The target is a DUF4625 domain-containing protein from Bacteroidales.

Target sequence: MKYLIVFTVVLATFGACQPNDHDDVVPAIEMTAGTAFPTNCATVYRGESFEFNAVFTDNVELGSYSIEMHHNFDQHTHSTDAEQCTPDPVKQAVVPFRLIANYPLPSGLQRFEAKQTIFIPEDVDTGMYHFMVRLTDAAGWQIFKGISVRIADR

Starting minibinder: NKAKEKYIKKLEEIKKDPEFYEKLSDLLLEIKDKYKNSDDKLIKSLIKSIKIFKWFSDDAKKGEIEEEEFQEESLFYLKNALKVLKKYKQ

Modelled complex:
């Protein structure tokens, strides 16, 4: 019984300092700054590489990120993340490009500038694709950023 | 609450199934529907991840994603749902 005051103080103190105290702080993805690429409606080319560049932040600690690309030839959008650009005509996929890549981040970081070289094979379908970034902090909170990217011939 | 514990139990059970990745989409969609009106930002983030996983699942059914890649992605979304539900206070 003589430790009830200590227990109450300890709980209040730890609750305020813990990254998992149920605050609604999610990590952030910056894809609009001057070095960011791709940006919405960007064009990338078959047989070439491009450099993904984005800045990730979290108020506590970053965890990992993923990059995903898939075709949007049937003109559907992610209802929560859709960014407008002029859609291409509907078509059937023949050899659609697909990318799923997961990257751990170094521990202890609250900011990281991600750079990844992505190669577009010569033989994949041209057209509109969704480009999705998933950022997860060390506590498991996630944020998603989805944009449209066109694969074309140079 | 009882819904939260039910879904944690269901997710833990299918995690043991070698074919969990084929069953995960229906369970996650059930969770999304249960919590669709929540104002909690953790739950809103989970719902967004479930919508994105539905796209992966549909692509896998079309044969547009390799089974090993889909299995790895499915495990990530399963673990994320467990983590969010275990931390969620309601």

All structures and binding effects here are model predictions, and experiments might show something different.

## Trial 1

I52V/F56L/K87L, spanning binder helices 3 and 4, left predicted affinity essentially unchanged. V52 lost isoleucine's contacts with target M132 and F144, L56 gave up target E68 and only grazed R98, and L87 settled against target W141. The pose shifted and new contacts appeared elsewhere, so gains may have offset losses. The starting design remained the parent.

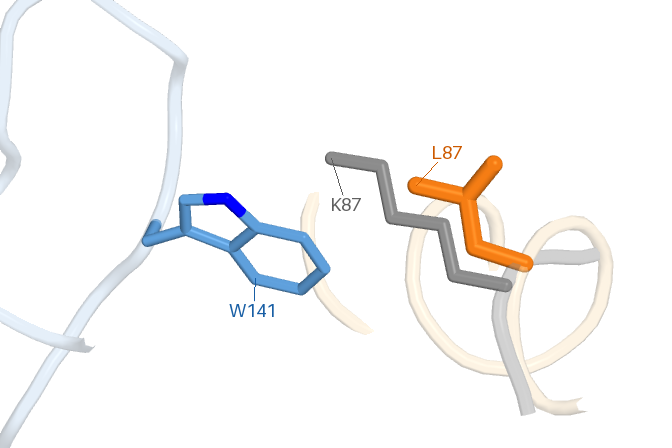
K87L beside target W141, with the old binder laid onto the new pose, the old side chain gray, the new one orange and the target blue. In every panel, a dashed line is a polar contact in that particular model; only those that persist from model to model count as bonds in the text.

## Trial 2

With I52Y alone, in helix 3, predicted affinity rose. Tyrosine kept the contacts with target M132 and F144 and added a hydrogen bond to E68. A ring with a polar tip seems to suit this partly greasy, partly charged strand surface, enough to outweigh binder S45 and W55 losing their hydrogen bonds to target Q142 and H78. This became the parent.

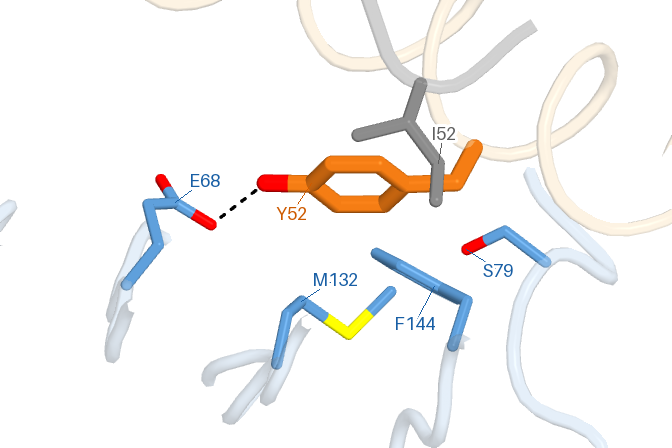
I52Y with target E68, S79, M132 and F144.

## Trial 3

L42K/K89D, in helix 3 and the C-terminal tail, weakened the modelled interaction. K42 still lay against target W141 and gained a hydrogen bond to the D24 backbone, while binder position 89 made no lasting contact either way. Leucine may be the better partner for the indole, but the contacts do not settle the cause. Neither substitution was kept.

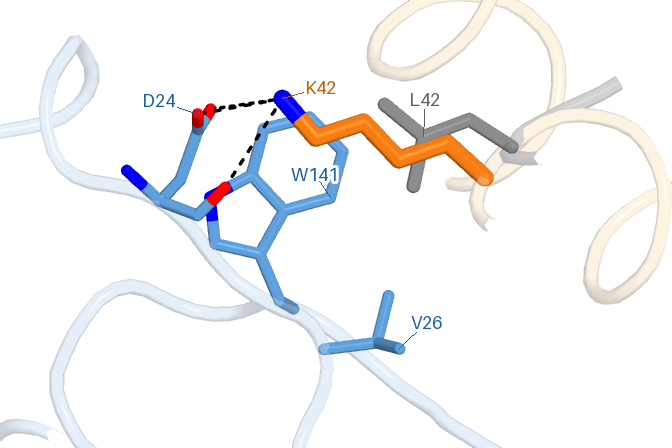
L42K with target D24, V26 and W141.

## Trial 4

Predicted affinity fell with E64Y, in the loop between helices 3 and 4. The glutamate's hydrogen bond to target H71 gave way to ring packing, and binder I65 picked up target H70. In this setting the packing apparently did not repay the lost bond, and the parent stood.

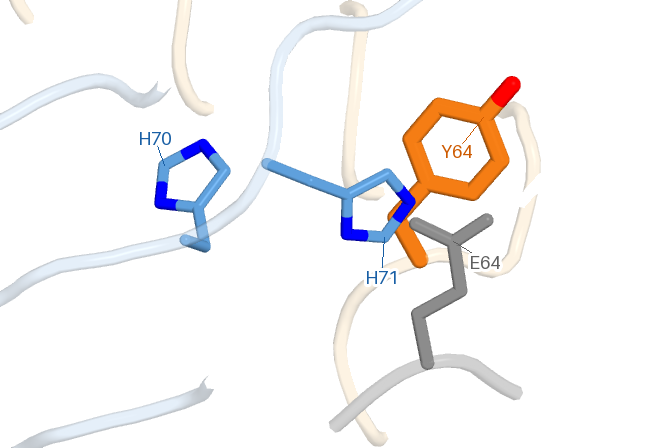
E64Y near target H70 and H71.

## Trial 5

Y52G made predicted affinity much lower, and the binder could no longer be placed reliably. Glycine removed the helix 3 side chain that covered target M132 and F144 and bonded to E68, and it also tends to destabilize helices. It was discarded.

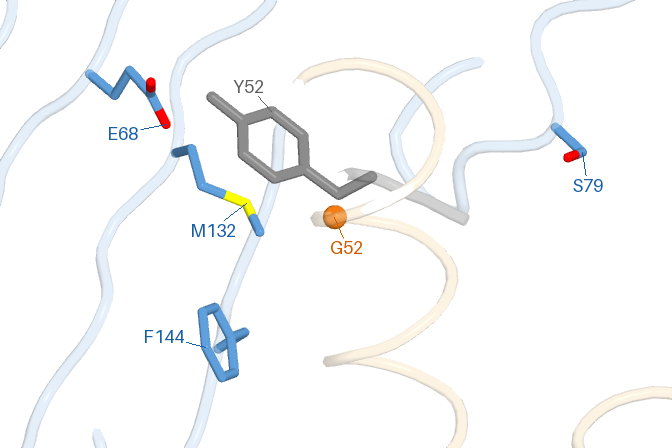
Y52G with target E68, S79, M132 and F144.

## Trial 6

The modelled interface deteriorated with W55S/F76M/N80A, across helices 3 and 4. S55 traded tryptophan's packing against target H70 and H130 for a hydrogen bond to H70. M76 still met target R134, but the backbone hydrogen bond to Q142 was gone, while A80 stayed against Q142. Smaller side chains probably covered less surface, though no single one can be blamed. The parent was retained.

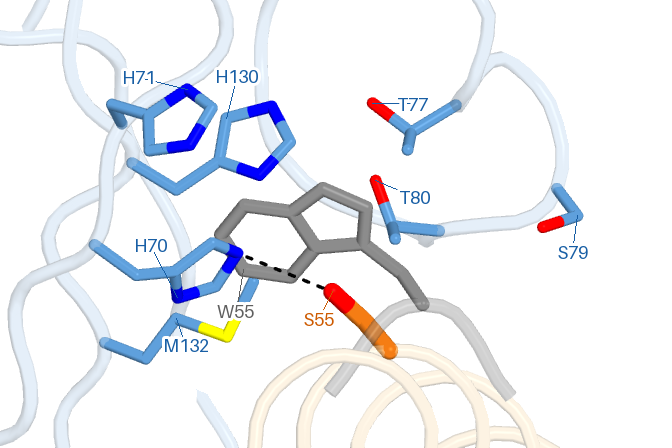
W55S among target H70, H71, H130 and M132.

## Trial 7

Y52W/D59E/E69N, also in helices 3 and 4, sharply lowered predicted affinity and was dropped. No dependable complex emerged. In the parent, Y52 bonded to target E68, D59 brushed H70 and E69 rested on I100. Tryptophan is bulkier than tyrosine and lacks its hydroxyl, a plausible but unisolated cause.

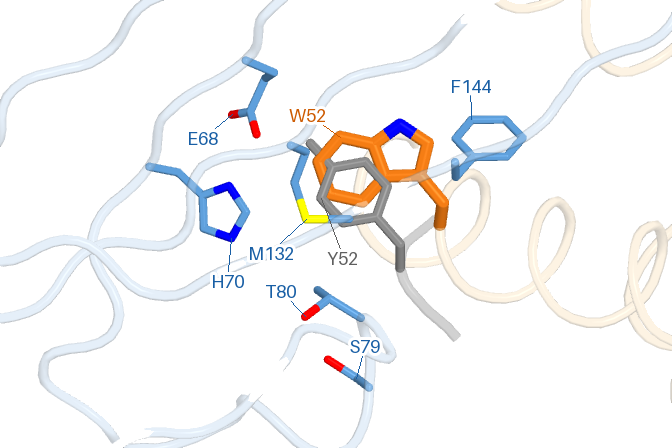
Y52W with target E68, H70, M132 and F144.

## Trial 8

K83W, in helix 4, was expected to hurt badly, leaving the binding mode uncertain. The lysine had lain along target G140 and W141 and donated a hydrogen bond to the A139 backbone. A rigid indole probably could not reproduce that slender reach, so K83 stayed.

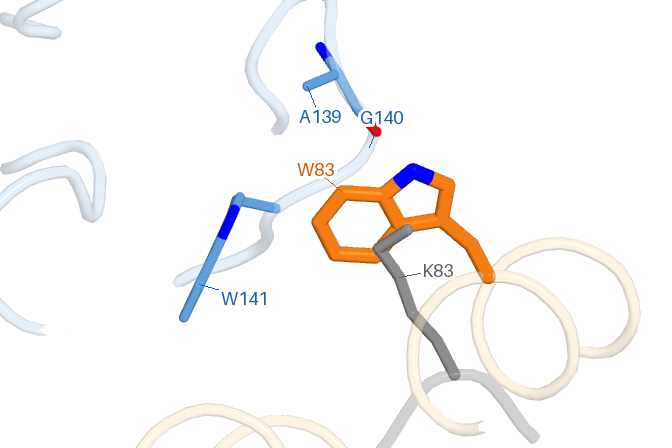
K83W beside target A139, G140 and W141.

## Trial 9

S45Q/W55D/E64Y, in helix 3 and the following loop, strengthened the modelled interaction and became the parent. Q45 reached target I143, where serine had only skimmed Q142. D55 replaced tryptophan's packing with hydrogen bonds to target H76, H78 and H130, a natural role for a carboxylate among histidines. Y64 lay against target H71 and A93 and bonded to R98 through the backbone. Since E64Y alone had been unfavorable, either its companions carried it or they changed how it fitted.

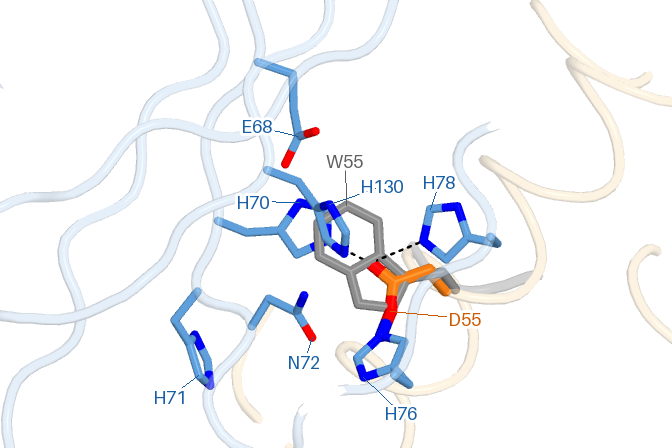
W55D among target H70, H76, H78 and H130.

## Trial 10

Predicted affinity dropped steeply with S49F/K83I, in helices 3 and 4, and no trustworthy pose remained. Binder S49 had sat against target F144, perhaps with no room for a ring. Isoleucine could not supply lysine's hydrogen bond to the target A139 backbone. Either might have been responsible, and both were discarded.

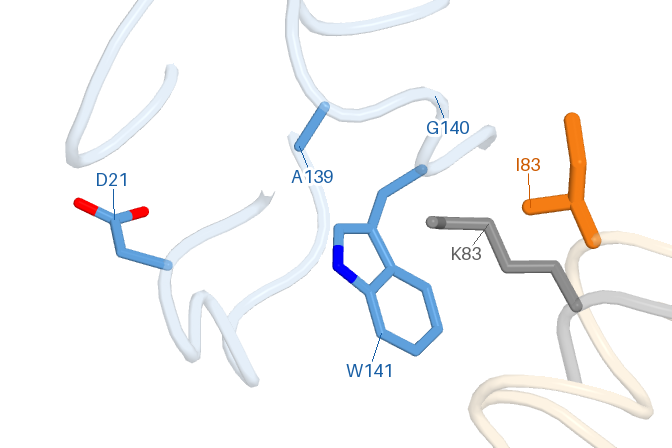
K83I with target D21, A139, G140 and W141.

## Trial 11

Y52N/D55W/G63Q, in helix 3 and the following loop, made the modelled interaction far weaker, with no settled placement. The parent's Y52 now spanned target S79, M132, F144 and G146, a surface asparagine could hardly cover. D55W removed the carboxylate from the target histidines, although earlier designs had accommodated tryptophan there. Binder G63 had made no regular contact. None was kept.

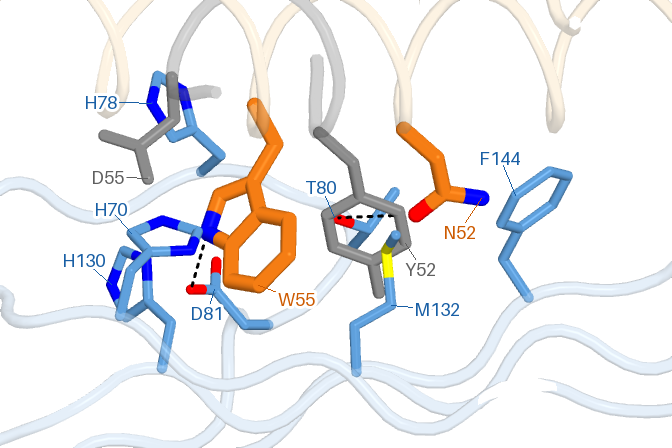
D55W and Y52N with target H70, H78, H130, M132 and F144.

## Trial 12

With Q45K/Y64E/F76D, spread over helix 3, the loop and helix 4, predicted affinity was much lower. The docking became unreliable, and the parent stood. Q45 had contacted target I143, Y64 had covered H71 and A93, and F76 had rested on R134. Putting charges at all these packing sites may have been too costly, even though aspartate could in principle pair with arginine.

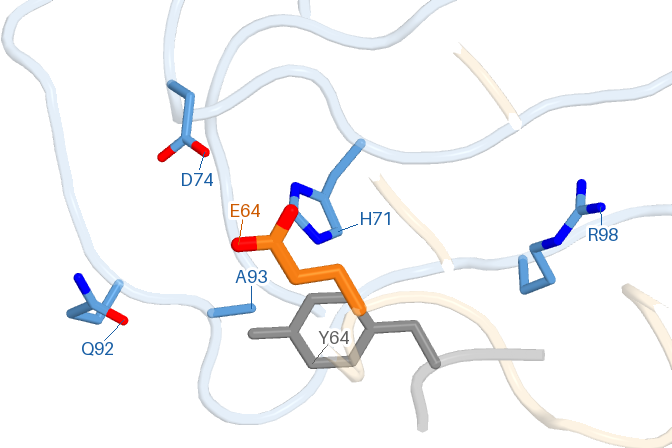
Y64E with target H71, D74, A93 and R98.

## Trial 13

The modelled interface deteriorated severely with D55Y/Y64R/E73D, across the same three segments, and no credible complex was found. Y55 gave up the carboxylate that bonded to the target histidines, R64 put a positive charge where the parent approached target R98, and the shorter D73 may have strained the salt bridge to target R134. These possibilities could not be separated, and the set was dropped.

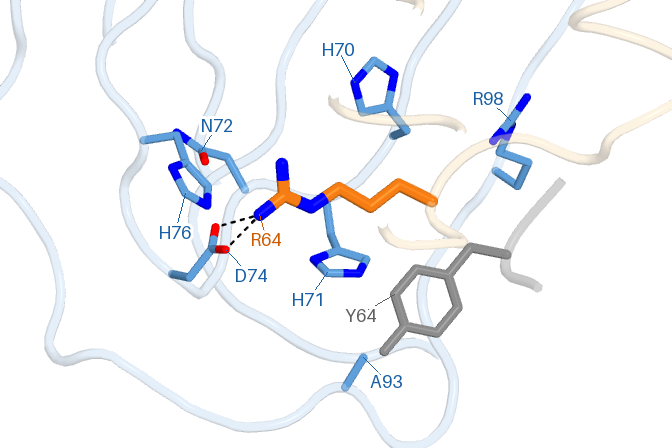
Y64R with target H71, D74, A93 and R98.

## Trial 14

Y52F/D55R/E73L, in helices 3 and 4, caused a large fall in predicted affinity and left the pose in doubt. Together they removed the hydroxyl of binder Y52, reversed the charge facing the target histidines and eliminated the acid paired with target R134. Losing so much polar complementarity is a likely explanation. The parent was unchanged.

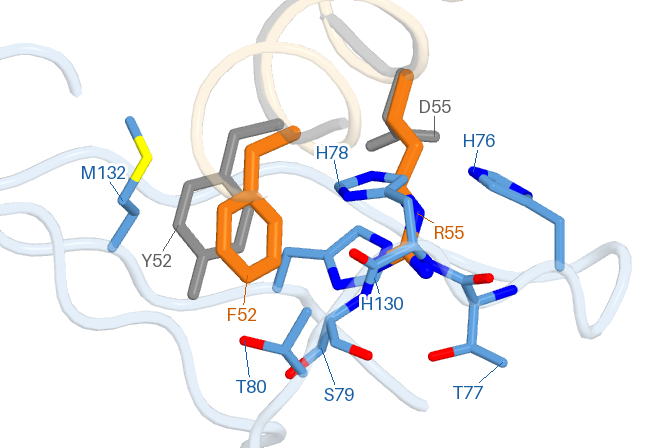
Y52F and D55R, laid onto the earlier design's pose, with target H76, H78, H130 and M132.

## Trial 15

S49F/D55F/G63Q, in helix 3 and the following loop, was expected to hurt greatly and yielded no convincing placement. Phenylalanine may have crowded target F144 from position 49, and at 55 it could not hydrogen-bond to target H76, H78 or H130. Any cost of replacing the flexible loop glycine remained unknown. These too were discarded.

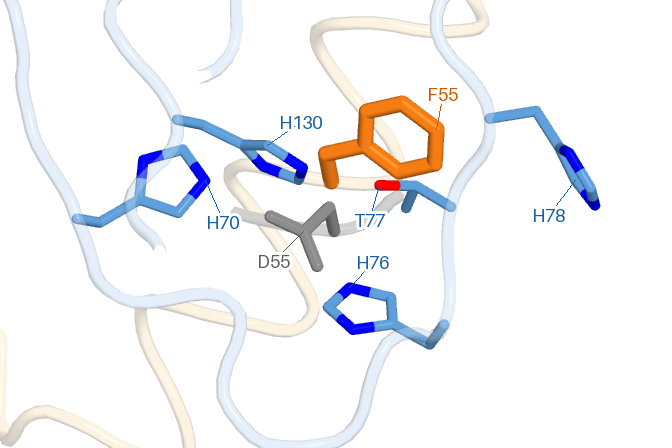
D55F among target H70, H76, H78 and H130.

## Trial 16

Predicted affinity was higher with S49T/V84I, in helices 3 and 4. T49 stayed against target F144, and I84, like valine, only brushed W141. Contact with target Q142 passed from binder N80 to F76. An extra methyl group at each site may have made the fit snugger, but the contacts explain little. The pair was carried forward.

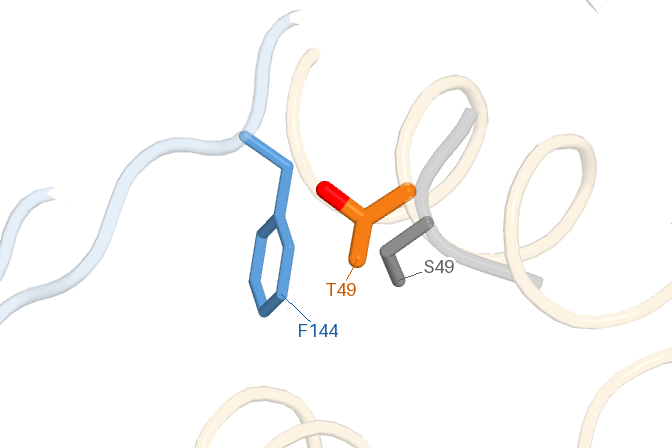
S49T against target F144.

## Trial 17

The modelled interface improved with Y64F/E69D/K87N, in the loop and helix 4, and this became the parent. F64 kept target H71 and packed against D74 instead of hydrogen-bonding to it. D69 exchanged a salt bridge with target R98 for contact with I100, while N87 remained on W141. Binder Q45 and F76 gained backbone-mediated hydrogen bonds to target Q142, and Y52 lost its bond to G146. The gain may reflect a general reseating.

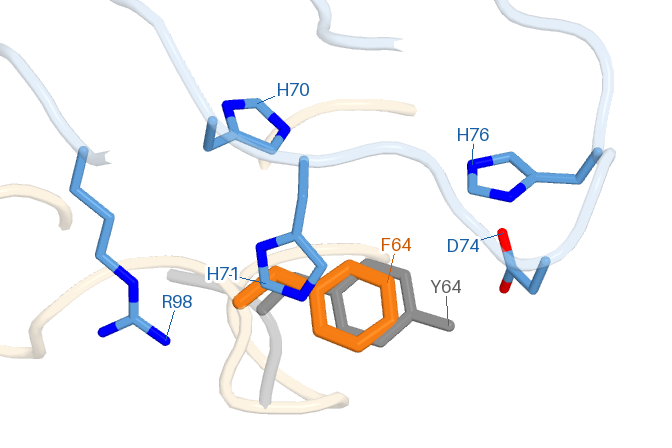
Y64F with target H70, H71, D74, H76 and R98.

## Trial 18

N87K/K89D, in helix 4 and the tail, made predicted affinity far lower and was not kept. K87 retained target W141 and reached D21 and H22, while position 89 stayed off the interface. Binder F56 lost target H70, and F76 lost its backbone bond to Q142. Earlier parents had tolerated K87, and K89D appeared in both this variant and the weaker one of trial 3, but neither was tested alone.

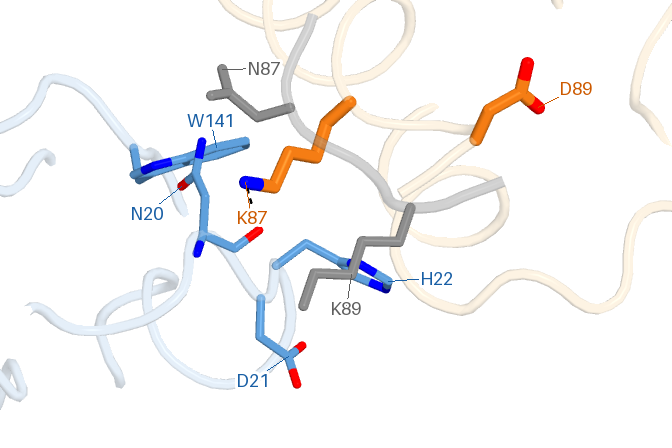
N87K and K89D with target N20, D21, H22 and W141.

## The resulting design

The best design came from trial 17 and carried S45Q/S49T/I52Y/W55D/E64F/E69D/V84I/K87N. Its interface was confidently modelled, and its predicted affinity was far higher than the starting design's.

Final sequence: NKAKEKYIKKLEEIKKDPEFYEKLSDLLLEIKDKYKNSDDKLIKQLIKTIKYFKDFSDDAKKGFIEEEDFQEESLFYLKNALKILKNYKQ

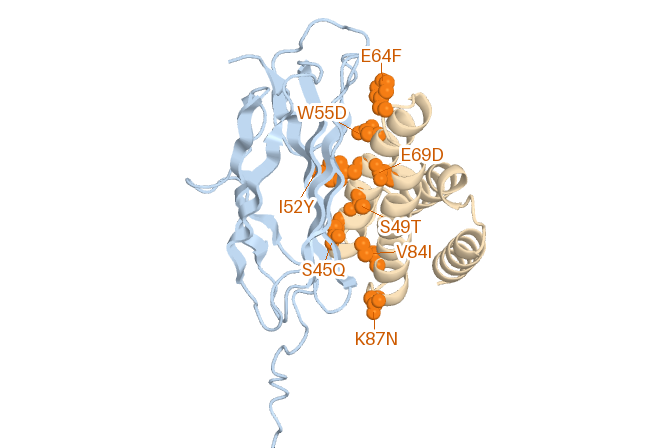
The final complex, with the target pale blue, the binder pale orange and the side chains that differ from the start as orange spheres.

## What the target wants

The predictions favor tyrosine at binder position 52, covering target M132 and F144, with a small residue such as threonine beside it at 49. They favor a slender hydrogen-bond donor, lysine, at 83, along the target's A139–W141 turn. These positions have the clearest support at 52 and 83, where single substitutions were tested.

Evidence from combined substitutions and the final model favors aspartates at binder 55 and 59 facing the histidine-rich patch around target H70, H76 and H78. It also supports E73 and F76 against target R134, Q45 at the Q142 backbone, and L42 on W141. An aromatic at 64, against target H71, was favored only alongside other changes.

The predictions argue against glycine at 52 and tryptophan at 83. Less certainly, they disfavor a ring at 49, a bulky or basic replacement for D55, and loss of the E73 salt bridge.